The target was a winged helix DNA-binding domain-containing protein from the Terrabacteria group.

Target sequence: MTDHGSDSALFTWKDFSRFVQVAPVARGWLVLWGHYREMGRVRELRGNRTYADLTGVRRRVADSVFELTRDQALVTEALVRFDHTPFPTLSRDPQPTSL

Starting nanobody, numbered sequentially along the chain: QVQLQESGGGLVQAGGSLRLSCAASGSISSSRIFGWYRQAPGKEREFVAGIIGSEYTDYADSVKGRFTISRDNAKNTVYLQMNSLKPEDTAVYYCAVARLTDRVFRYRRPKYIDYWGQGTQVTVSS

All structures and effects on binding reported here were computed, and none was measured experimentally.

## Step 1

D58F + D102M + F105N was applied to the starting binder. Asp58 had no stable contact. Asp102 formed salt bridges with target Lys14 and Arg43 and hydrogen bonds with Gln21 and Tyr36, while Phe105 lay against target Ala23, Val25 and Leu30. The variant's predicted affinity sank below that of the start, which remained the running best. It could not be placed reliably, perhaps because charge pairing and aromatic packing were removed together.

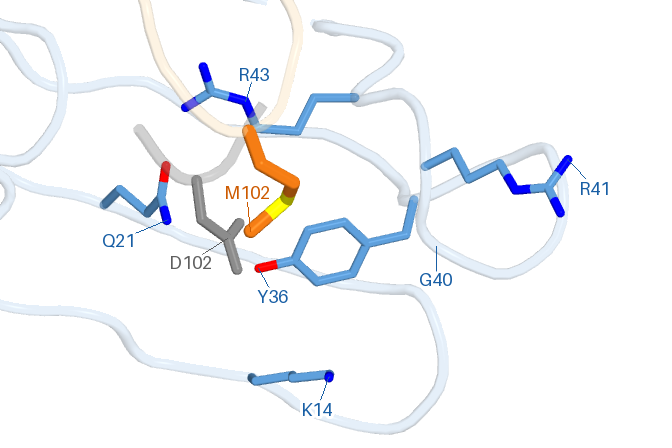
D102M near target Lys14, Gln21, Tyr36 and Arg43, with the old side chain gray, the new one orange and target residues blue. Throughout, dashed lines are the polar contacts of just the one model drawn; the text follows the consensus of the predictions, so the two can differ.

## Step 2

In L100S + R103D + K111E, Leu100 had touched target Leu32, Arg43 and Leu45, Arg103 had touched target Asp7, and Lys111 had no lasting partner. These edits shifted predicted binding very favorably and were carried forward. Ser100 hydrogen-bonded to target Arg43, Asp103 to target Ser8, and binder Tyr56 gained a backbone hydrogen bond to target Asn48. The new bonds may have outweighed repulsion between Asp103 and target Asp7, although no single edit could be credited.

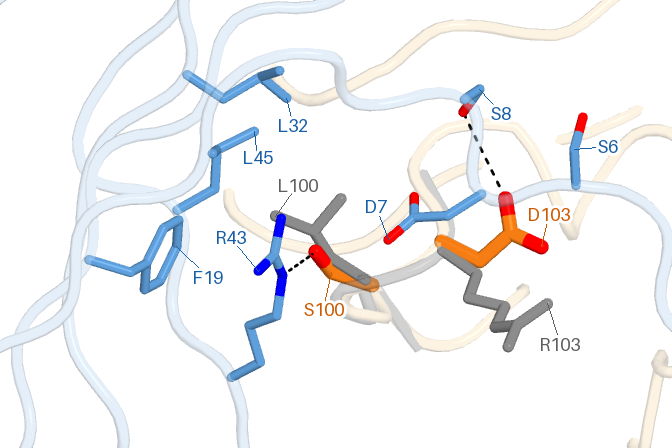
L100S + R103D near target Asp7, Ser8, Leu32, Arg43 and Leu45.

## Step 3

Y56S replaced a tyrosine that rested on target Val25 and Leu30 besides bonding to Asn48. The change greatly decreased predicted affinity and was discarded. No dependable binding mode emerged; serine was probably too small and polar to cover these hydrophobic residues.

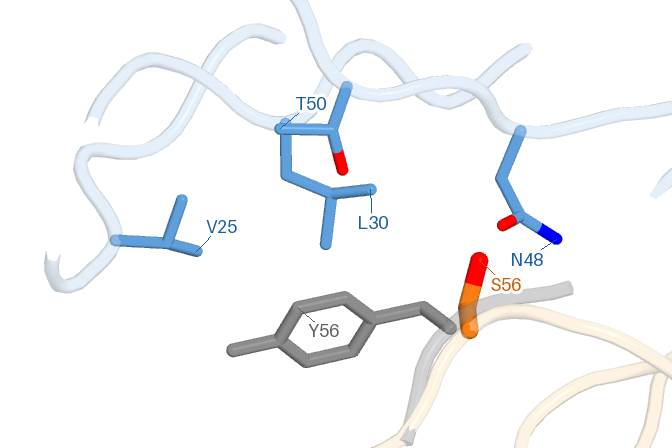
Y56S, overlaid on the earlier pose, near target Val25, Leu30 and Asn48.

## Step 4

S100I + V104I + R109K altered Ser100, bonded to target Arg43, Val104, touching target Leu32, and Arg109, which lacked stable contacts. The variant's computed affinity fell below the running best. Ile104 still met target Leu32, and Lys109 stayed free. Ile100 contacted target Arg43 and Leu45 but lacked serine's hydrogen bond, a plausible cause of the decline.

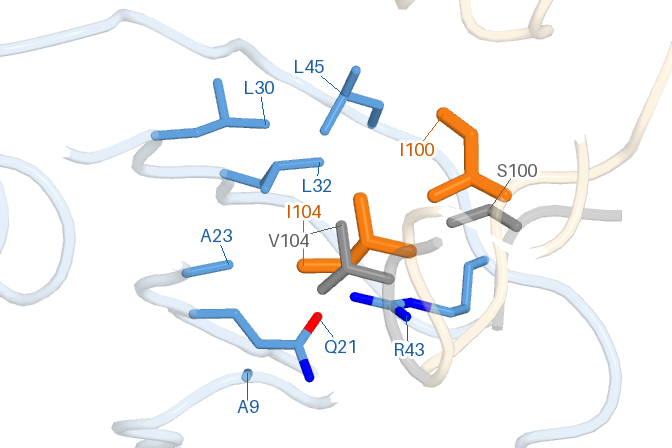
S100I + V104I near target Leu32, Arg43 and Leu45.

## Step 5

Y56M + T101G + R109K changed the tyrosine on target Val25 and Leu30, a threonine with a backbone hydrogen bond to target Arg43, and the unengaged Arg109. Placed in the running best, they shifted modelled binding very unfavorably. The binder's position became uncertain, possibly through loss of the ring or added loop flexibility from glycine.

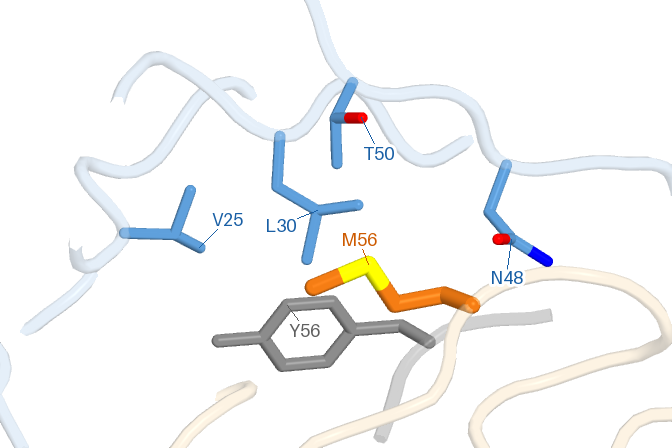
Y56M near target Val25, Leu30 and Asn48.

## Step 6

In T101Q + F105Y + Y112K, Thr101 had bonded to target Arg43, Phe105 had covered target Ala23, Val25 and Leu30, and Tyr112 had no persistent contact. The changes sharply decreased predicted affinity. No reliable complex resulted. A hydroxyl at binder position 105 may have suited the nonpolar patch poorly, but its effect was not isolated.

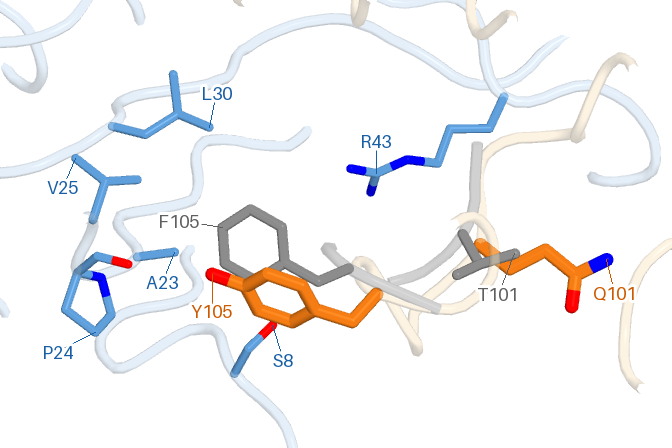
T101Q + F105Y, overlaid on the earlier pose, near target Ala23, Val25, Leu30 and Arg43.

## Step 7

V104I alone enlarged the side chain touching target Leu32. The variant's predicted affinity rose above the running best, and the edit was kept. Ile104 also reached target Ala9 and Gln21, although binder Tyr56 lost its bond to target Asn48. The extra carbon probably filled space more fully, suggesting that the decline in step 4 came from the accompanying edits.

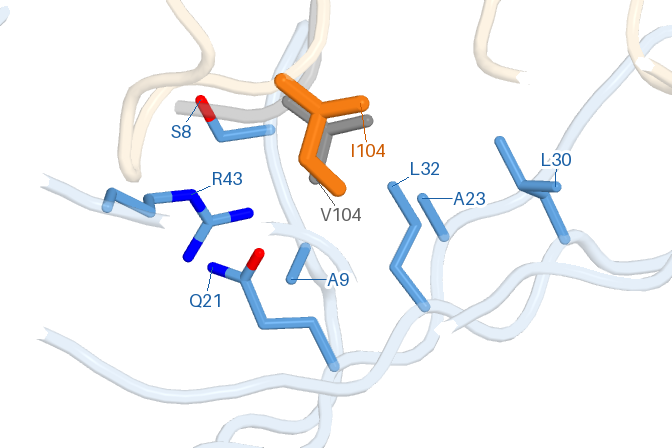
V104I near target Ala9, Gln21 and Leu32.

## Step 8

G53N added a side chain where glycine had only grazed target Asn48. In the running best, it shifted computed binding strongly for the worse. The variant had no well-defined placement, so crowding or a backbone shape requiring glycine remained conjectures.

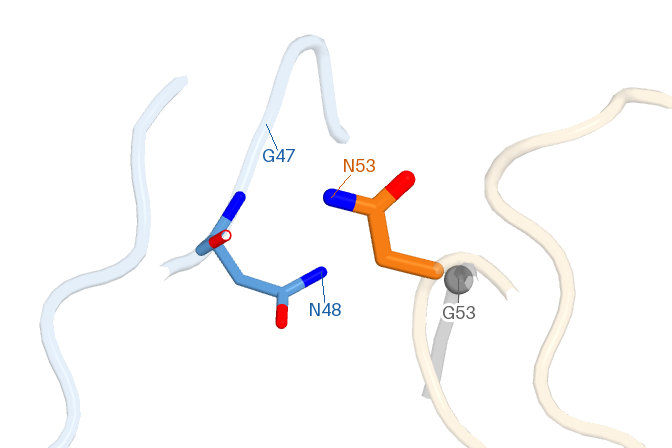
G53N, overlaid on the earlier pose, near target Gly47 and Asn48.

## Step 9

F105L exchanged the ring lying on target Ala23, Val25 and Leu30 for a branched side chain. The change greatly lowered predicted affinity and left the binding geometry unresolved. Hydrophobicity alone was apparently insufficient without phenylalanine's broad, flat surface.

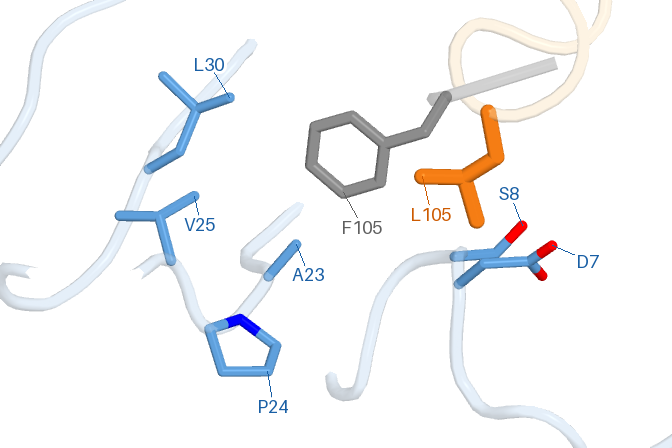
F105L, overlaid on the earlier pose, near target Ala23, Val25 and Leu30.

## Step 10

In I52L + E55Y + Y56F, Ile52 had made a backbone hydrogen bond to target Asn48, Glu55 had brushed target Asn48 and Arg49, and Tyr56 had covered target Val25 and Leu30. The variant's modelled affinity sank far below the running best. Without a trustworthy complex, contacts could not show which edit was responsible.

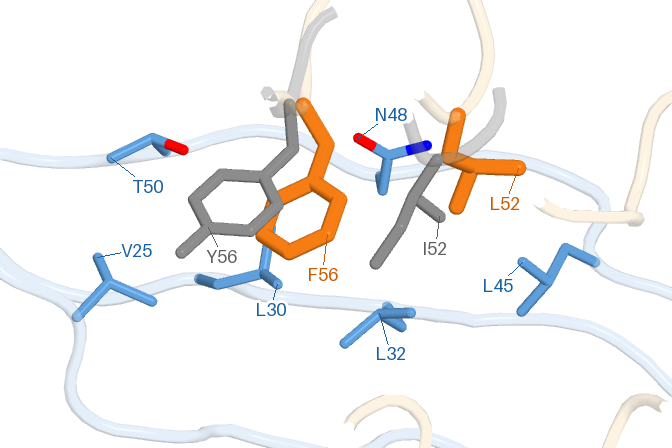
I52L + Y56F, overlaid on the earlier pose, near target Val25, Leu30 and Asn48.

## Step 11

D102M by itself replaced the aspartate linked to target Lys14, Arg43, Gln21 and Tyr36. It shifted predicted binding very unfavorably, and no settled arrangement was found. Uncharged methionine cannot form salt bridges, which probably made it a poor partner for the two basic residues.

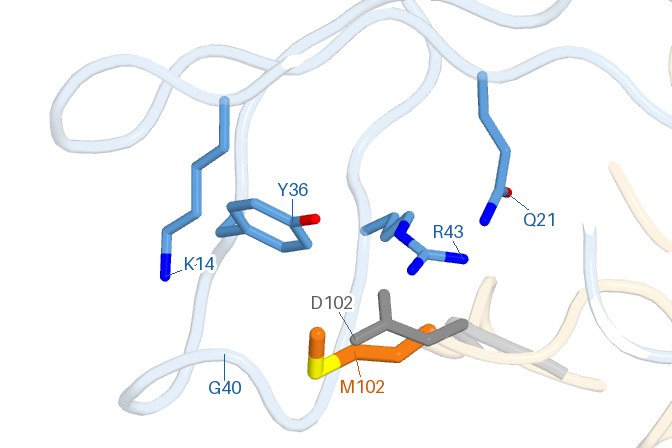
D102M near target Lys14, Gln21, Tyr36 and Arg43.

## Step 12

F105G removed the side chain contacting target Ala23, Val25 and Leu30. The change steeply decreased computed affinity. The binder could not be positioned with confidence; glycine presumably left the patch uncovered and loosened the CDR3 loop.

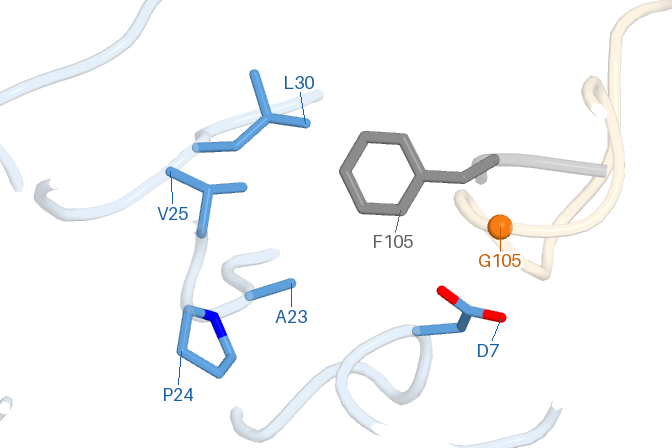
F105G near target Ala23, Val25 and Leu30.

## Step 13

Of the residues changed in S54D + S100L + I113V, only Ser100 had steadily engaged the target, bonding to Arg43 and touching Leu45. The variant's predicted affinity dropped below the running best. Leu100 contacted target Leu32, Arg43 and Leu45, binder Glu55 and Tyr56 gained contacts with target Asn48, and Asp54 and Val113 stayed unengaged. These gains apparently did not offset the lost serine hydrogen bond.

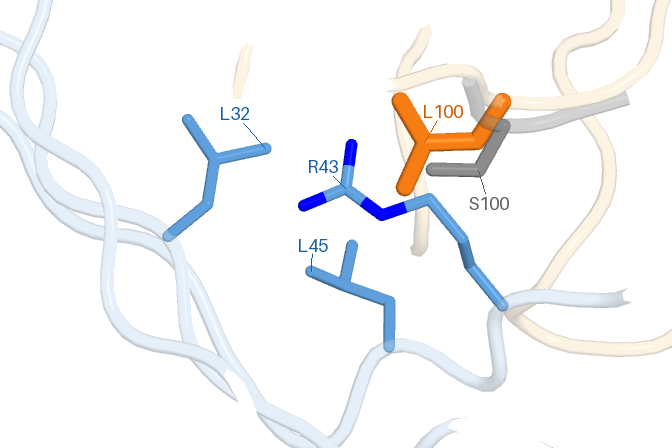
S100L near target Leu32, Arg43 and Leu45.

## Step 14

D102F + I104V + I113A altered the aspartate paired with target Lys14 and Arg43, the isoleucine against target Ala9, Gln21 and Leu32, and the unengaged Ile113. Together they shifted modelled binding heavily for the worse. No credible placement remained. Loss of the salt bridges was the likeliest cause, as in step 11, though shortening residue 104 may have contributed.

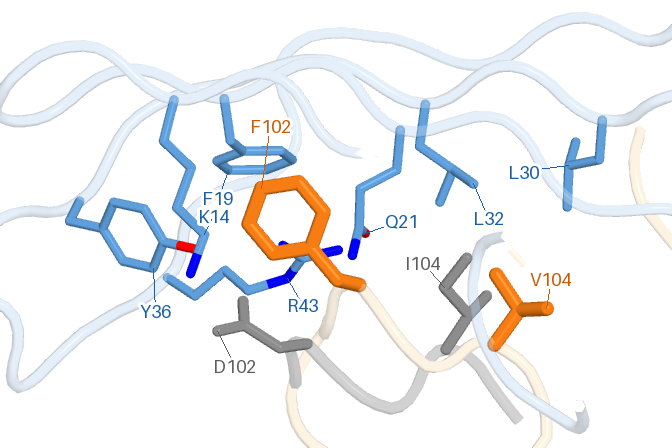
D102F + I104V, overlaid on the earlier pose, near target Lys14, Gln21, Leu32 and Arg43.

## Step 15

S31E replaced a CDR1 serine touching target Leu45. The change greatly increased predicted affinity and joined the running best. Glu31 contacted target Leu45 and Arg46. Binder Ile33 now met target Leu45, which binder Ser100 released, and binder Ile52 settled against target Leu32 and Asn48. The longer, acidic side chain may have seated the binder better beside basic Arg46, although no salt bridge was seen.

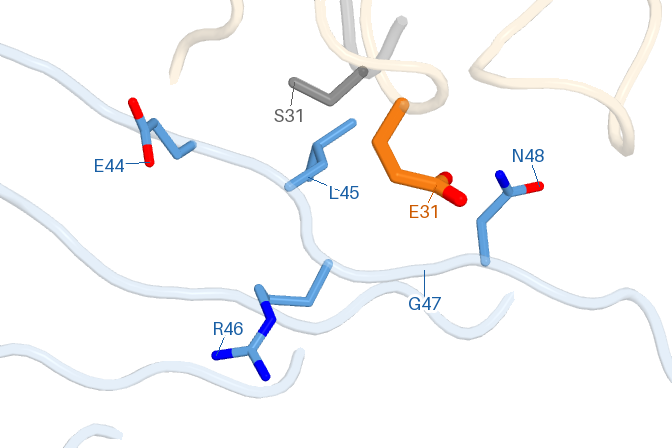
S31E near target Leu45 and Arg46.

## Step 16

F105N substituted an amide for the ring that now touched target Ser8 as well as Ala23, Val25 and Leu30. The variant's computed affinity fell far below the running best. Its orientation was uncertain, and small, polar asparagine was probably mismatched with this largely nonpolar surface.

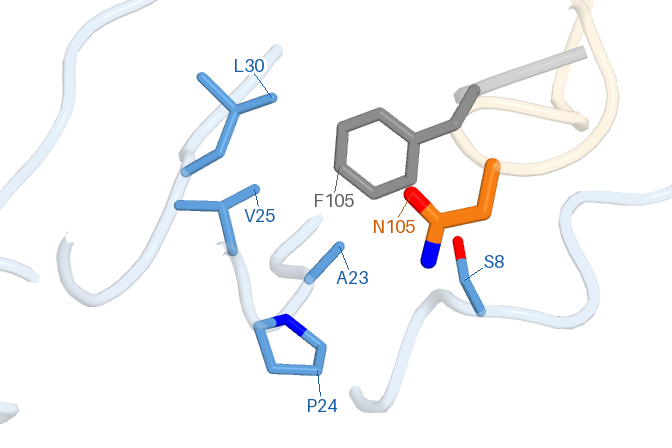
F105N near target Ser8, Ala23, Val25 and Leu30.

## Step 17

G53D introduced an acid at the glycine lightly contacting target Asn48. Placed in the running best, it shifted predicted binding very unfavorably, with no clear binding mode. Because neutral asparagine had behaved similarly, bulk or backbone geometry seemed a likelier cause than charge.

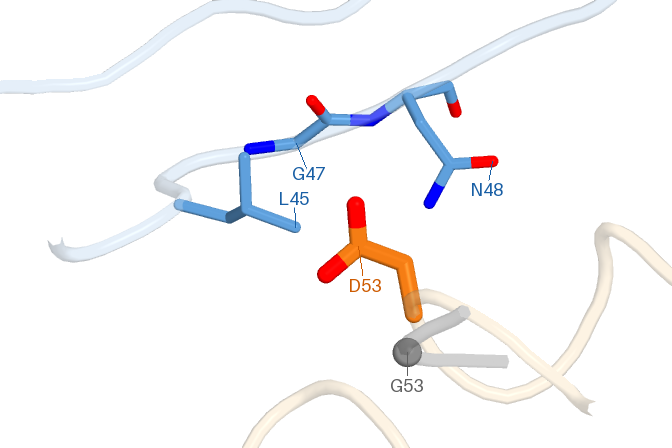
G53D, overlaid on the earlier pose, near target Leu45, Gly47 and Asn48.

## Step 18

S100L alone restored the starting residue in place of the serine hydrogen-bonded to target Arg43. The change greatly decreased modelled affinity. Leu100 touched target Leu32, Arg43 and Leu45, but the hydrogen bond vanished and the binder moved. Glu31 traded target Arg46 for Glu44, Ile33 left target Leu45, and Ile52 left target Leu32. Leucine's own packing thus seemed to come at the expense of the other loops.

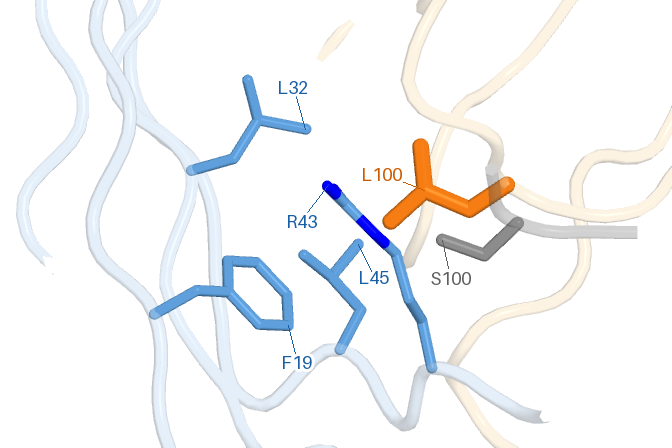
S100L near target Leu32, Arg43 and Leu45.

## Step 19

Y56P replaced the tyrosine that covered target Val25 and Leu30 and had regained its backbone hydrogen bond to Asn48. The variant's predicted affinity sank far below the running best, and its complex was poorly defined. Proline lacks both an aromatic ring and a backbone amide hydrogen, so it may have disrupted both interactions.

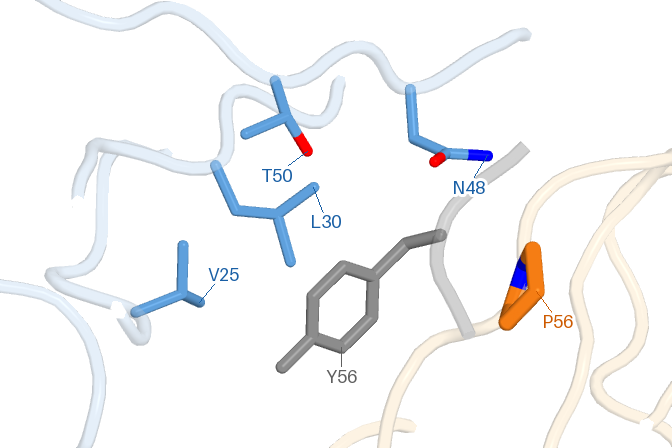
Y56P, overlaid on the earlier pose, near target Val25, Leu30 and Asn48.

## Final design and target preferences

The overall best design, from step 15, carried S31E + L100S + R103D + V104I + K111E and was predicted to bind far better than the start, with a confidently modelled interface.

Final sequence: QVQLQESGGGLVQAGGSLRLSCAASGSISSERIFGWYRQAPGKEREFVAGIIGSEYTDYADSVKGRFTISRDNAKNTVYLQMNSLKPEDTAVYYCAVARSTDDIFRYRRPEYIDYWGQGTQVTVSS

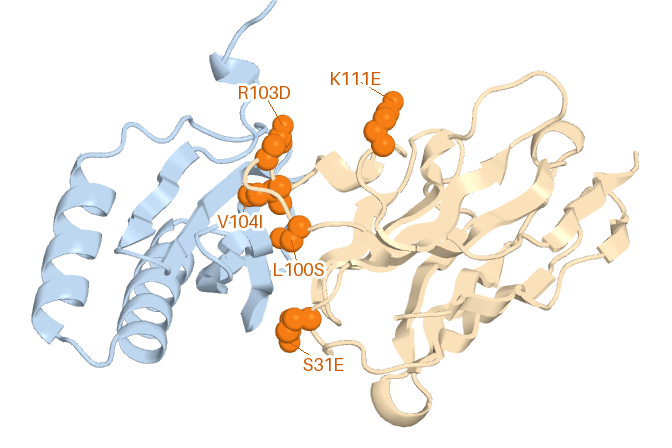
The final complex, with the target pale blue, the binder pale orange and side chains differing from the start as orange spheres.

The predictions favored a binder that combined polar anchoring with aromatic packing across the target's strands. Acidic Asp102 paired with target Lys14 and Arg43, and small, polar Ser100 hydrogen-bonded to the same arginine. The rings of Phe105 and Tyr56 shared target Val25 and Leu30, while isoleucine outperformed valine at binder position 104, beside target Gln21 and Leu32. Glu31 extended the interface across target Leu45 and Arg46, and Ile52 held target Asn48 through a backbone hydrogen bond. R103D and K111E were never tested separately, so their contributions remained unknown.

The predictions argued against hydrophobic replacements at binder positions 100 and 102, asparagine or aspartate in place of Gly53, and loss of the aromatic ring at 56 or 105. Even tyrosine and phenylalanine exchanges at those two positions were disfavored, although they were tried only alongside other edits.